The target is a STAS/SEC14 domain-containing protein from a Desulfobacteraceae bacterium. The site centres on a helical stretch rich in nonpolar and aromatic side chains, bordered by polar loops and a strand.

Target sequence: MAPIDTQTDRSRNLTIHVCTGEISVDEILTALKKFWFGEVTKDVLWDMVEAELNPHEPEIHKIDTFLQRIQRAQLGYKRRGGKTALVGARQYIFLILRQFKAWADTVGNTPFEFQEFNDVEEAMQWLTSEE

The starting design is an 80-residue minibinder that meets this site with two helices and the loop joining them: NRKEEFARKMGENLEKFTEDLSKLYQKFLPKYKEYDAKNGKGAKDSEELKKIDKAYEKELAKIREKYLKKKAEIIKEFSQ

Predicted structure:
Amino acid sequence: MAPIDTQTDRSRNLTIHVCTGEISVDEILTALKKFWFGEVTKDVLWDMVEAELNPHEPEIHKIDTFLQRIQRAQLGYKRRGGKTALVGARQYIFLILRQFKAWADTVGNTPFEFQEFNDVEEAMQWLTSEE
Amino acid sequence: NRKEEFARKMGENLEKFTEDLSKLYQKFLPKYKEYDAKNGKGAKDSEELKKIDKAYEKELAKIREKYLKKKAEIIKEFSQ
Repeated sequence: MAPIDTQTDRSRNLTIHVCTGEISVDEILTALKKFWFGEVTKDVLWDMVEAELNPHEPEIHKIDTFLQRIQRAQLGYKRRGGKTALVGARQYIFLILRQFKAWADTVGNTPFEFQEFNDVEEAMQWLTSEE
Repeated sequence: NRKEEFARKMGENLEKFTEDLSKLYQKFLPKYKEYDAKNGKGAKDSEELKKIDKAYEKELAKIREKYLKKKAEIIKEFSQ
């Protein structure tokens, strides 16, 4: 199992999670917990270009559950106006983010925007844009 | 107690919405997993994916509408 390598760039208010090899749901959850209960940055990039997650991973719903708890706890203010870029992710992983956004938009508390990319450079351009 | 009843109904509606979203997730998860298995990473502009996305968004819109309609009914009931 390859680890998730998390780098925090305080000058850019950005956290980058570089995922390589076969990663587990537990590794993703550990990274999320360290982020949300540690030094939160406004912007986040998940680089999954060199990563694999089993498409039939039975515990992927744990990520959805965790993100919903972050929203219900109103921790989203720490990322107000921020962006999350997801690079090279499979579509079922992106579904988790759609569920989180759907809940947040409907209840009226959407802390950040997110987009999917195939290319890290394109994602970085979006993260630094002023839109 | 009227304040308690309002809070209870508002909480029940939110709980139902959250449950419906979870069911929607469970319904669509295998469809996206199957798509990913067939098509690999980064295949995000295919007609097959667009059909799955469209079906998902249609069901999501119904769930959202149901929640918002019930919320408005509760607010109206307790605004007198």

Every structure and binding effect described here is predicted by computation rather than measured. Each variant is made from the best design so far and compared with it.

## R64E

Would you keep the R64E variant or drop it? Drop it; predicted binding suffers badly. In the binder's second helix, R64 packs against and hydrogen-bonds to target T106. Glutamate instead forms a salt bridge with target R98, in a different pose. Reversing the charge may favor this new partner at the expense of the original fit.

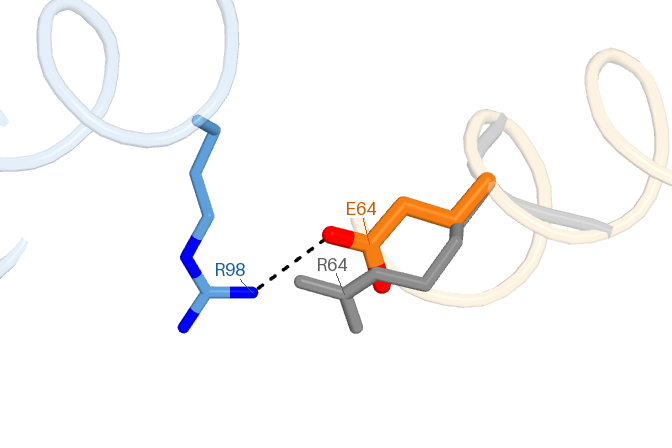
R64E near target R98, with the old binder laid onto the new pose; old side chains are gray, new ones orange and target residues blue. Dashes in these pictures mark polar contacts in a single prediction; the text goes by what most predictions agree on, which may be fewer bonds.

## L24A+F28H+K44R+L60Y

How would you describe the impact of L24A+F28H+K44R+L60Y on binding? Strongly negative, the prediction says. The pose shifts, and binder positions 24 and 28 lose their faint contacts with target Q99 and L95. In the loop, R44 gives up lysine's hold on target E116, while the bulkier Y60 leaves target A102 for W36 and L75. No single replacement can be blamed.

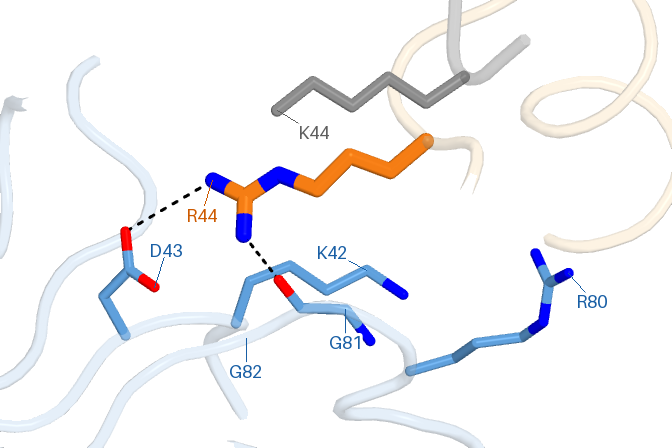
K44R with target K42, D43, R80, G81 and G82, the old binder laid onto the new pose.

## Q26H+K44N

Is Q26H+K44N harmful or helpful to the complex? Neither; it is predicted to be roughly neutral, and is not kept. Binder position 26 has no lasting target contact before or after. N44 exchanges lysine's hydrogen bond to the backbone of target E116 for one to target N118, apparently an even trade.

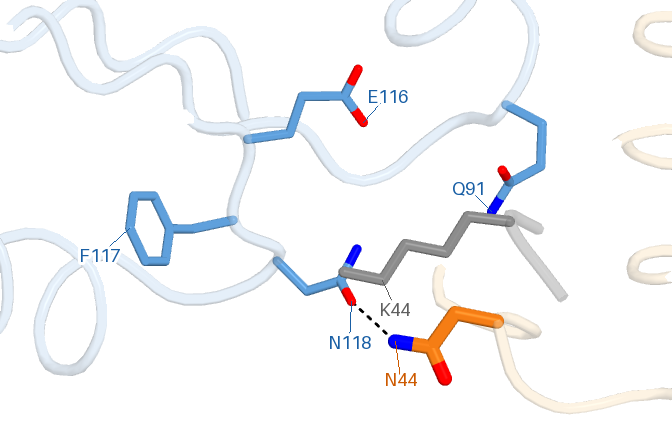
K44N beside target Q91, E116, F117 and N118.

## L14P+G40S

Is the L14P+G40S variant an improvement over the best design so far? No, its predicted binding is on par, so nothing changes. Position 14 in the binder's first helix moves from target W103 to V107, and S40 loses glycine's slight touch on target R90. Proline usually strains a helix, but a new hydrogen bond from binder S22 to target H61 may compensate.

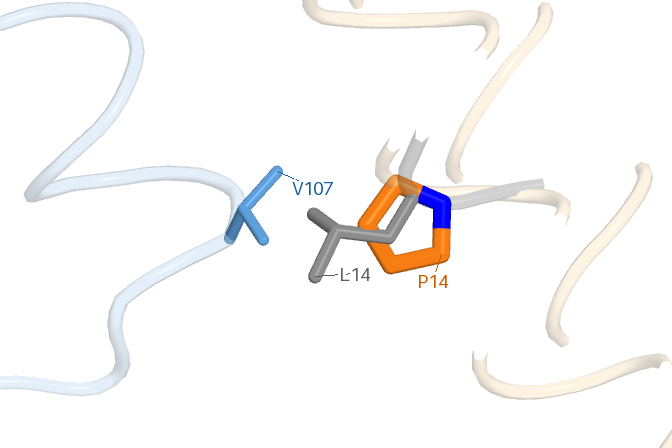
L14P beside target V107, the old binder laid onto the new pose.

## D36A+R64N

Following D36A+R64N, how does the binder compare with the best design so far? It is expected to bind far worse, and no reliable pose emerges. Binder D36 normally hydrogen-bonds to the backbone of target Q91 and Y92, which alanine's methyl group cannot do. Asparagine may also be too short to reach target T106, so either replacement could be responsible.

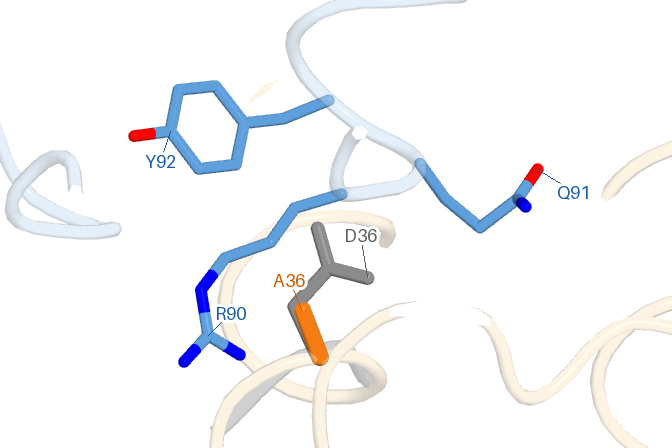
D36A with target R90, Q91 and Y92, the variant laid onto the earlier design's pose.

## R64Q

Would you keep the R64Q variant or drop it? Either way; predicted binding hardly shifts, and arginine stays. Glutamine preserves both the packing and the hydrogen bond with target T106, suggesting that this contact needs no positive charge.

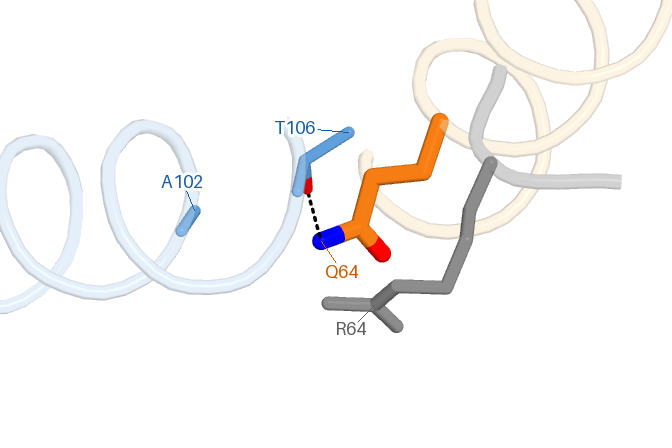
R64Q beside target A102 and T106.

## K33R+D36Y

What is the impact of K33R+D36Y on binding? Very negative, most likely, by the computation. Binder R33 gains a hydrogen bond to target H56 but leaves Y92. Y36 still rests on target Q91, without aspartate's backbone hydrogen bonds. Binder Y32 and Y35 also lose packing on that patch, so the larger side chains may be prying the end of the first helix away.

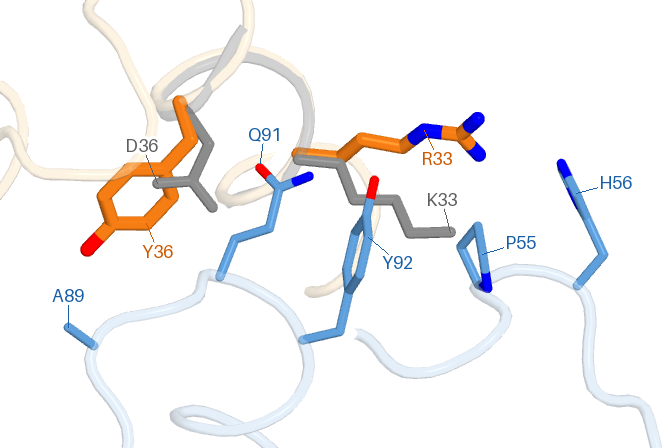
K33R and D36Y with target P55, H56, A89, Q91 and Y92, the old binder laid onto the new pose.

## Y25F+Q26H+K33V+K44N

Is Y25F+Q26H+K33V+K44N harmful or helpful to the complex? Helpful, as modelled, and all four replacements carry forward. Binder F25 keeps tyrosine's contacts with target I60, L95, I96 and Q99 and adds H61. V33 covers target P55 and Y92 as lysine did. H26 makes no lasting contact, and N44 touches target E116 and hydrogen-bonds to N118.

Since Q26H+K44N was neutral, the gain may come from removing a hydroxyl and a charge from largely nonpolar surroundings, though neither Y25F nor K33V is tested alone.

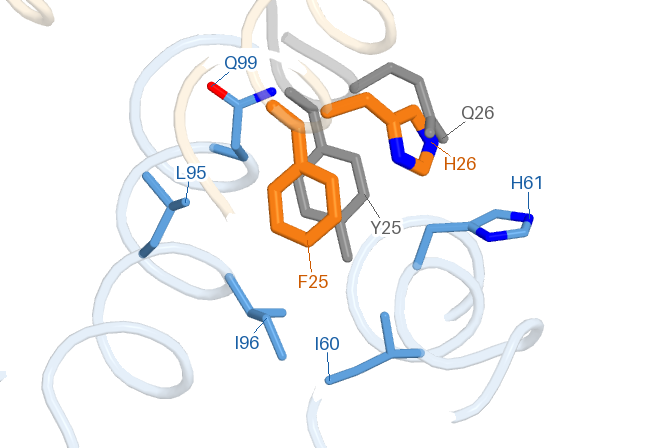
Y25F and Q26H with target I60, H61, L95, I96 and Q99.

## E15D+L21Y+L29F+L60P

Does E15D+L21Y+L29F+L60P improve on the best design so far? No, it is computed to be on par and is set aside. Binder F29 spreads from target Y92 onto P55, I60 and L95, and Y21 adds packing on target A102. However, the shorter D15 loses the salt bridge to target R72, and P60 only grazes A102. Gains and losses may cancel.

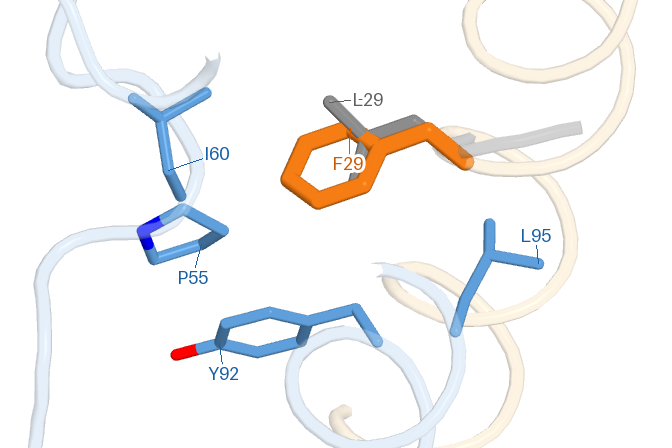
L29F among target P55, I60, Y92 and L95.

## D53N

After D53N, how does the binder compare? It is predicted to bind comparably, and aspartate is retained. The salt bridge from the second helix to target R98 becomes a hydrogen bond, so a neutral polar partner seems sufficient here.

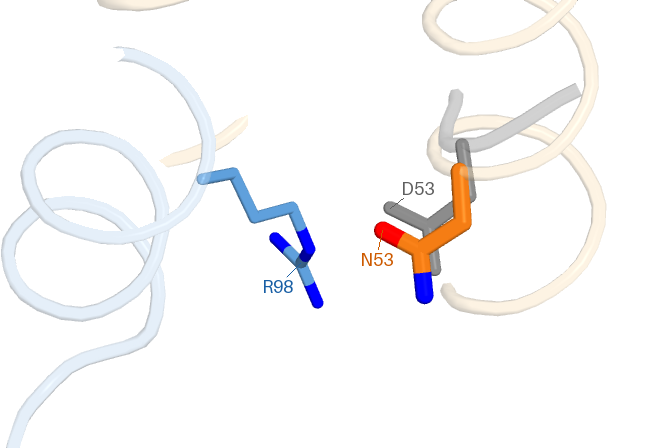
D53N beside target R98.

## E15K+Y35M+D36E+N44F

Would you keep E15K+Y35M+D36E+N44F or drop it? Drop it; modelled binding suffers. Binder K15 cannot pair with the like-charged target R72, and M35 retains little of tyrosine's packing on target Q91. The longer E36 bonds to the backbone of Q91 but no longer Y92, and F44 cannot hydrogen-bond to target N118. These losses plausibly add up.

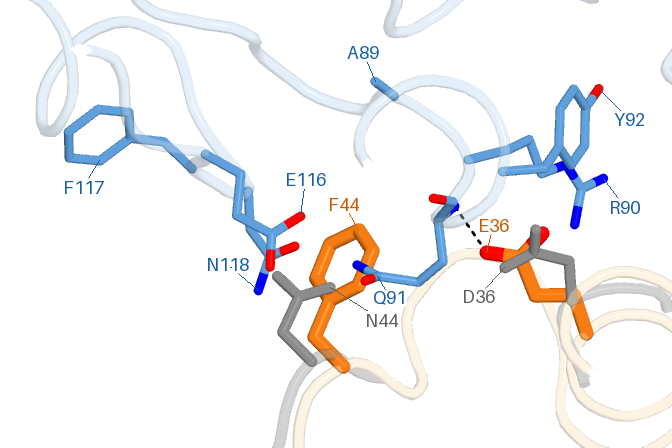
D36E and N44F with target A89, R90, Q91, Y92, E116, F117 and N118.

## L21Y+L29I+K41L+L49F

How would you describe the effect of L21Y+L29I+K41L+L49F on binding? Strongly negative, according to the prediction. Binder Y21 and I29 broaden their packing, and F49 stays on target Q91. But K41 in the binder's loop normally hydrogen-bonds to the backbone of target M48, V49, A51 and G88, whereas leucine merely lies against A89 and R90. Losing lysine's amino group is the likeliest cause, though it is not isolated.

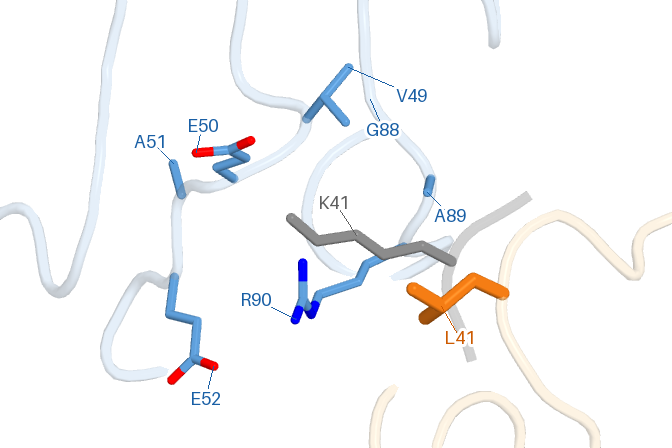
K41L with target V49, E50, A51, E52, G88, A89 and R90.

## F17E+F28S+L49P+L68F

Is F17E+F28S+L49P+L68F harmful or helpful? Neither; the computed effect is roughly neutral, and it is not adopted. Binder E17 keeps target T106 but loses the ring's contacts with W103 and V107. P49 and F68 leave target Q91 and T106 respectively, while S28 settles against target L95. The contacts do not explain why these losses cost so little.

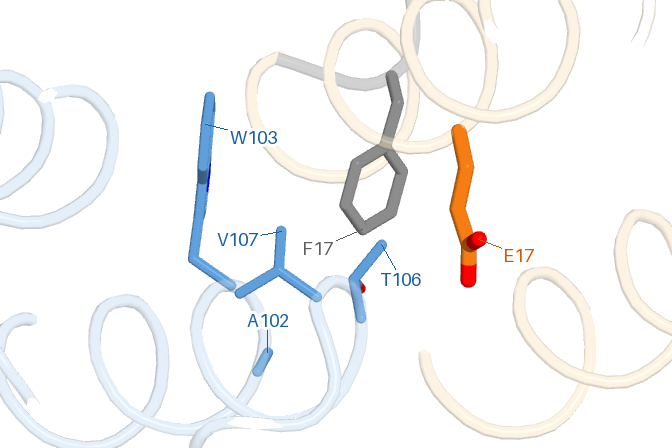
F17E with target A102, W103, T106 and V107.

## F25S+Y32I

Is the F25S+Y32I variant an improvement? No, it is a step backward in predicted binding. Binder S25 hydrogen-bonds to target Q99 but gives up the ring's packing on I60, H61, L95 and I96. I32 keeps target Q91 and Y92 but loses L95 and the hydrogen bond to R98. Smaller side chains probably leave this nonpolar surface poorly covered.

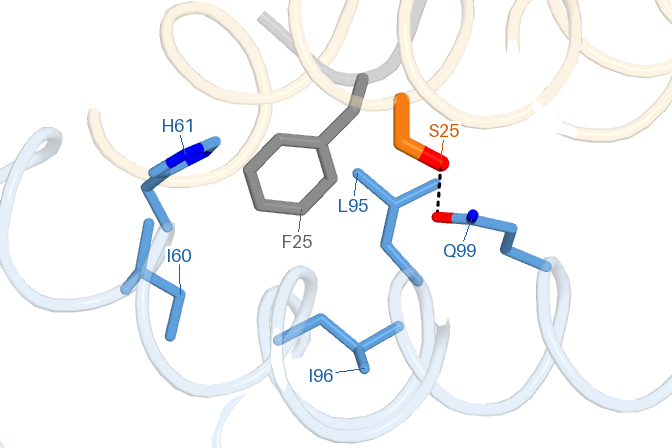
F25S with target I60, H61, L95, I96 and Q99.

## T18V+Y32W+Y35N+D36A

Following T18V+Y32W+Y35N+D36A, how does the binder compare with the best design so far? It is expected to bind much worse. Binder V18 touches target W103 without threonine's hydrogen bond. W32 rests on target L95 and R98 but leaves Q91 and Y92, N35 loses Q91, and A36 lacks aspartate's backbone bonds. Together, these changes appear to release the helix from target Q91 and Y92.

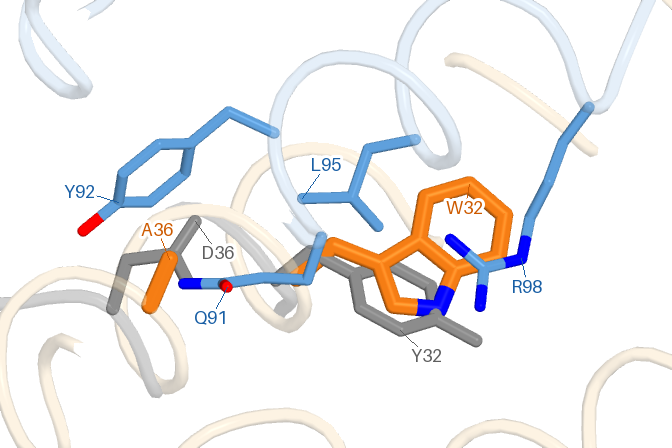
Y32W and D36A with target Q91, Y92, L95 and R98, the old binder laid onto the new pose.

## R64Q on the current design

Would you keep R64Q or drop it in this background? Keep it; predicted binding improves. Glutamine hydrogen-bonds to target T106, just as arginine does. Elsewhere, binder L14 gains target R72, T18 swaps its hydrogen bond to target W103 for packing, F25 moves from target I60 to D64, and Y32 loses its bond to target R98. These mixed shifts do not clearly explain why a previously neutral replacement now helps.

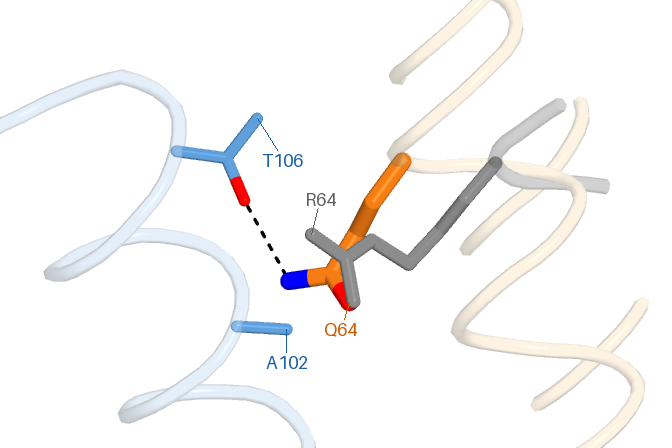
R64Q with target A102 and T106.

## L24Y+F28V+Y32K+L60R

What impact does L24Y+F28V+Y32K+L60R have on binding? Negative, most likely, going by the model. Binder Y24 makes no lasting contact, V28 touches target L95, and R60 stays on target A102. K32 hydrogen-bonds to target Q91 but loses L95, and binder L14 and T18 let go of target R72. A flexible lysine may be a poor substitute for tyrosine's flat ring, although the other replacements could contribute.

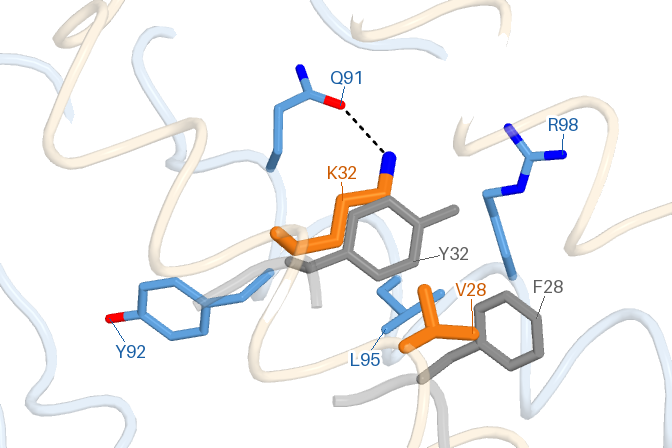
Y32K and F28V with target Q91, Y92, L95 and R98.

## S22A+L29F

Is S22A+L29F harmful or helpful to the complex? Helpful, in the prediction, and both replacements are kept. Binder position 22 has no lasting contact either way, though alanine generally favors a helix. F29 extends leucine's packing on target Y92 and L95 to P55 and I60, and binder N44 gains hydrogen bonds to target Q91 and N118. Fuller nonpolar coverage is a plausible reason; other replacements may have masked it when L29F appeared earlier.

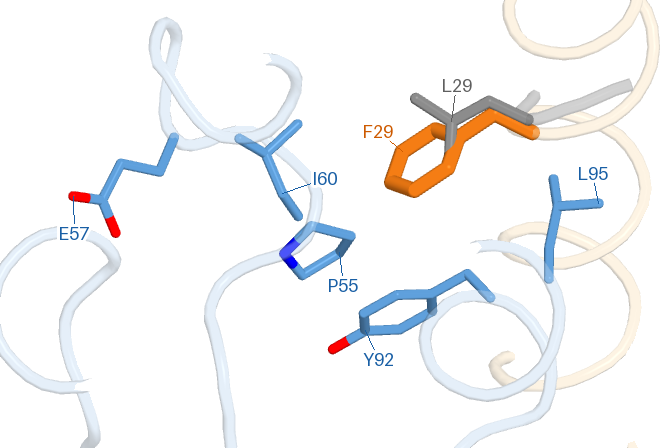
L29F with target P55, E57, I60, Y92 and L95.

## D36E+K41Y+L49F+L60Y

Does D36E+K41Y+L49F+L60Y improve on the best design so far? No, it is a large predicted step backward, with no trustworthy pose. It alters both binder D36 and K41, which hydrogen-bond to the target's backbone, and puts bulky rings where leucines met target Q91 and A102. Disturbing both polar anchors may be decisive, but the effects cannot be separated.

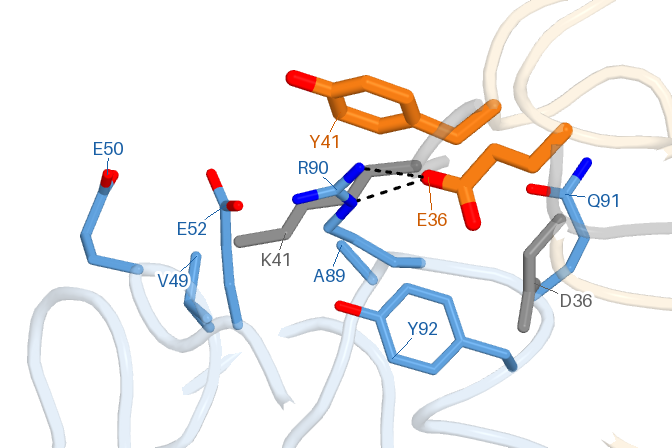
K41Y and D36E with target V49, E50, E52, R90, Q91 and Y92.

## What this target wants

The best design overall carries S22A+Y25F+Q26H+L29F+K33V+K44N+R64Q. It is predicted to bind far better than the start, with a confidently modelled interface.

Final sequence: NRKEEFARKMGENLEKFTEDLAKLFHKFFPKYVEYDAKNGKGANDSEELKKIDKAYEKELAKIQEKYLKKKAEIIKEFSQ

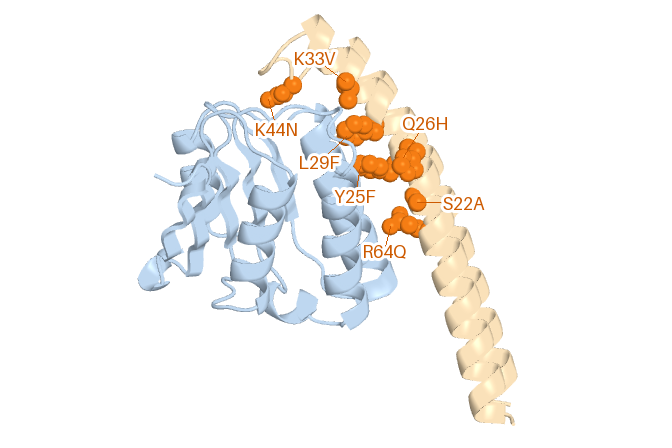
The final complex, with the target pale blue, the binder pale orange and side chains that differ from the start as orange spheres.

The predictions favor a nonpolar face on the binder's first helix: phenylalanines at 25 and 29, tyrosine at 32 and valine at 33, together covering target P55, I60, Y92, L95 and I96. Binder L14, F17, T18 and L21 gather around target W103, where replacements seem better tolerated.

They also favor aspartate at binder position 36 and lysine at 41, both bonded to the target's backbone. Every variant that alters D36, K41 or Y32 fares worse, although each includes other replacements. Neutral amides suit binder position 44, near target N118, and position 64, facing target T106. Along the second helix, Y56 meets target L95, R98 and Q99, and either aspartate or asparagine at 53 can partner R98.

The predictions argue against glutamate at binder position 64, shrinking the rings at 25 and 32 together, and trading the backbone hydrogen bonds of D36 or K41 for bulk.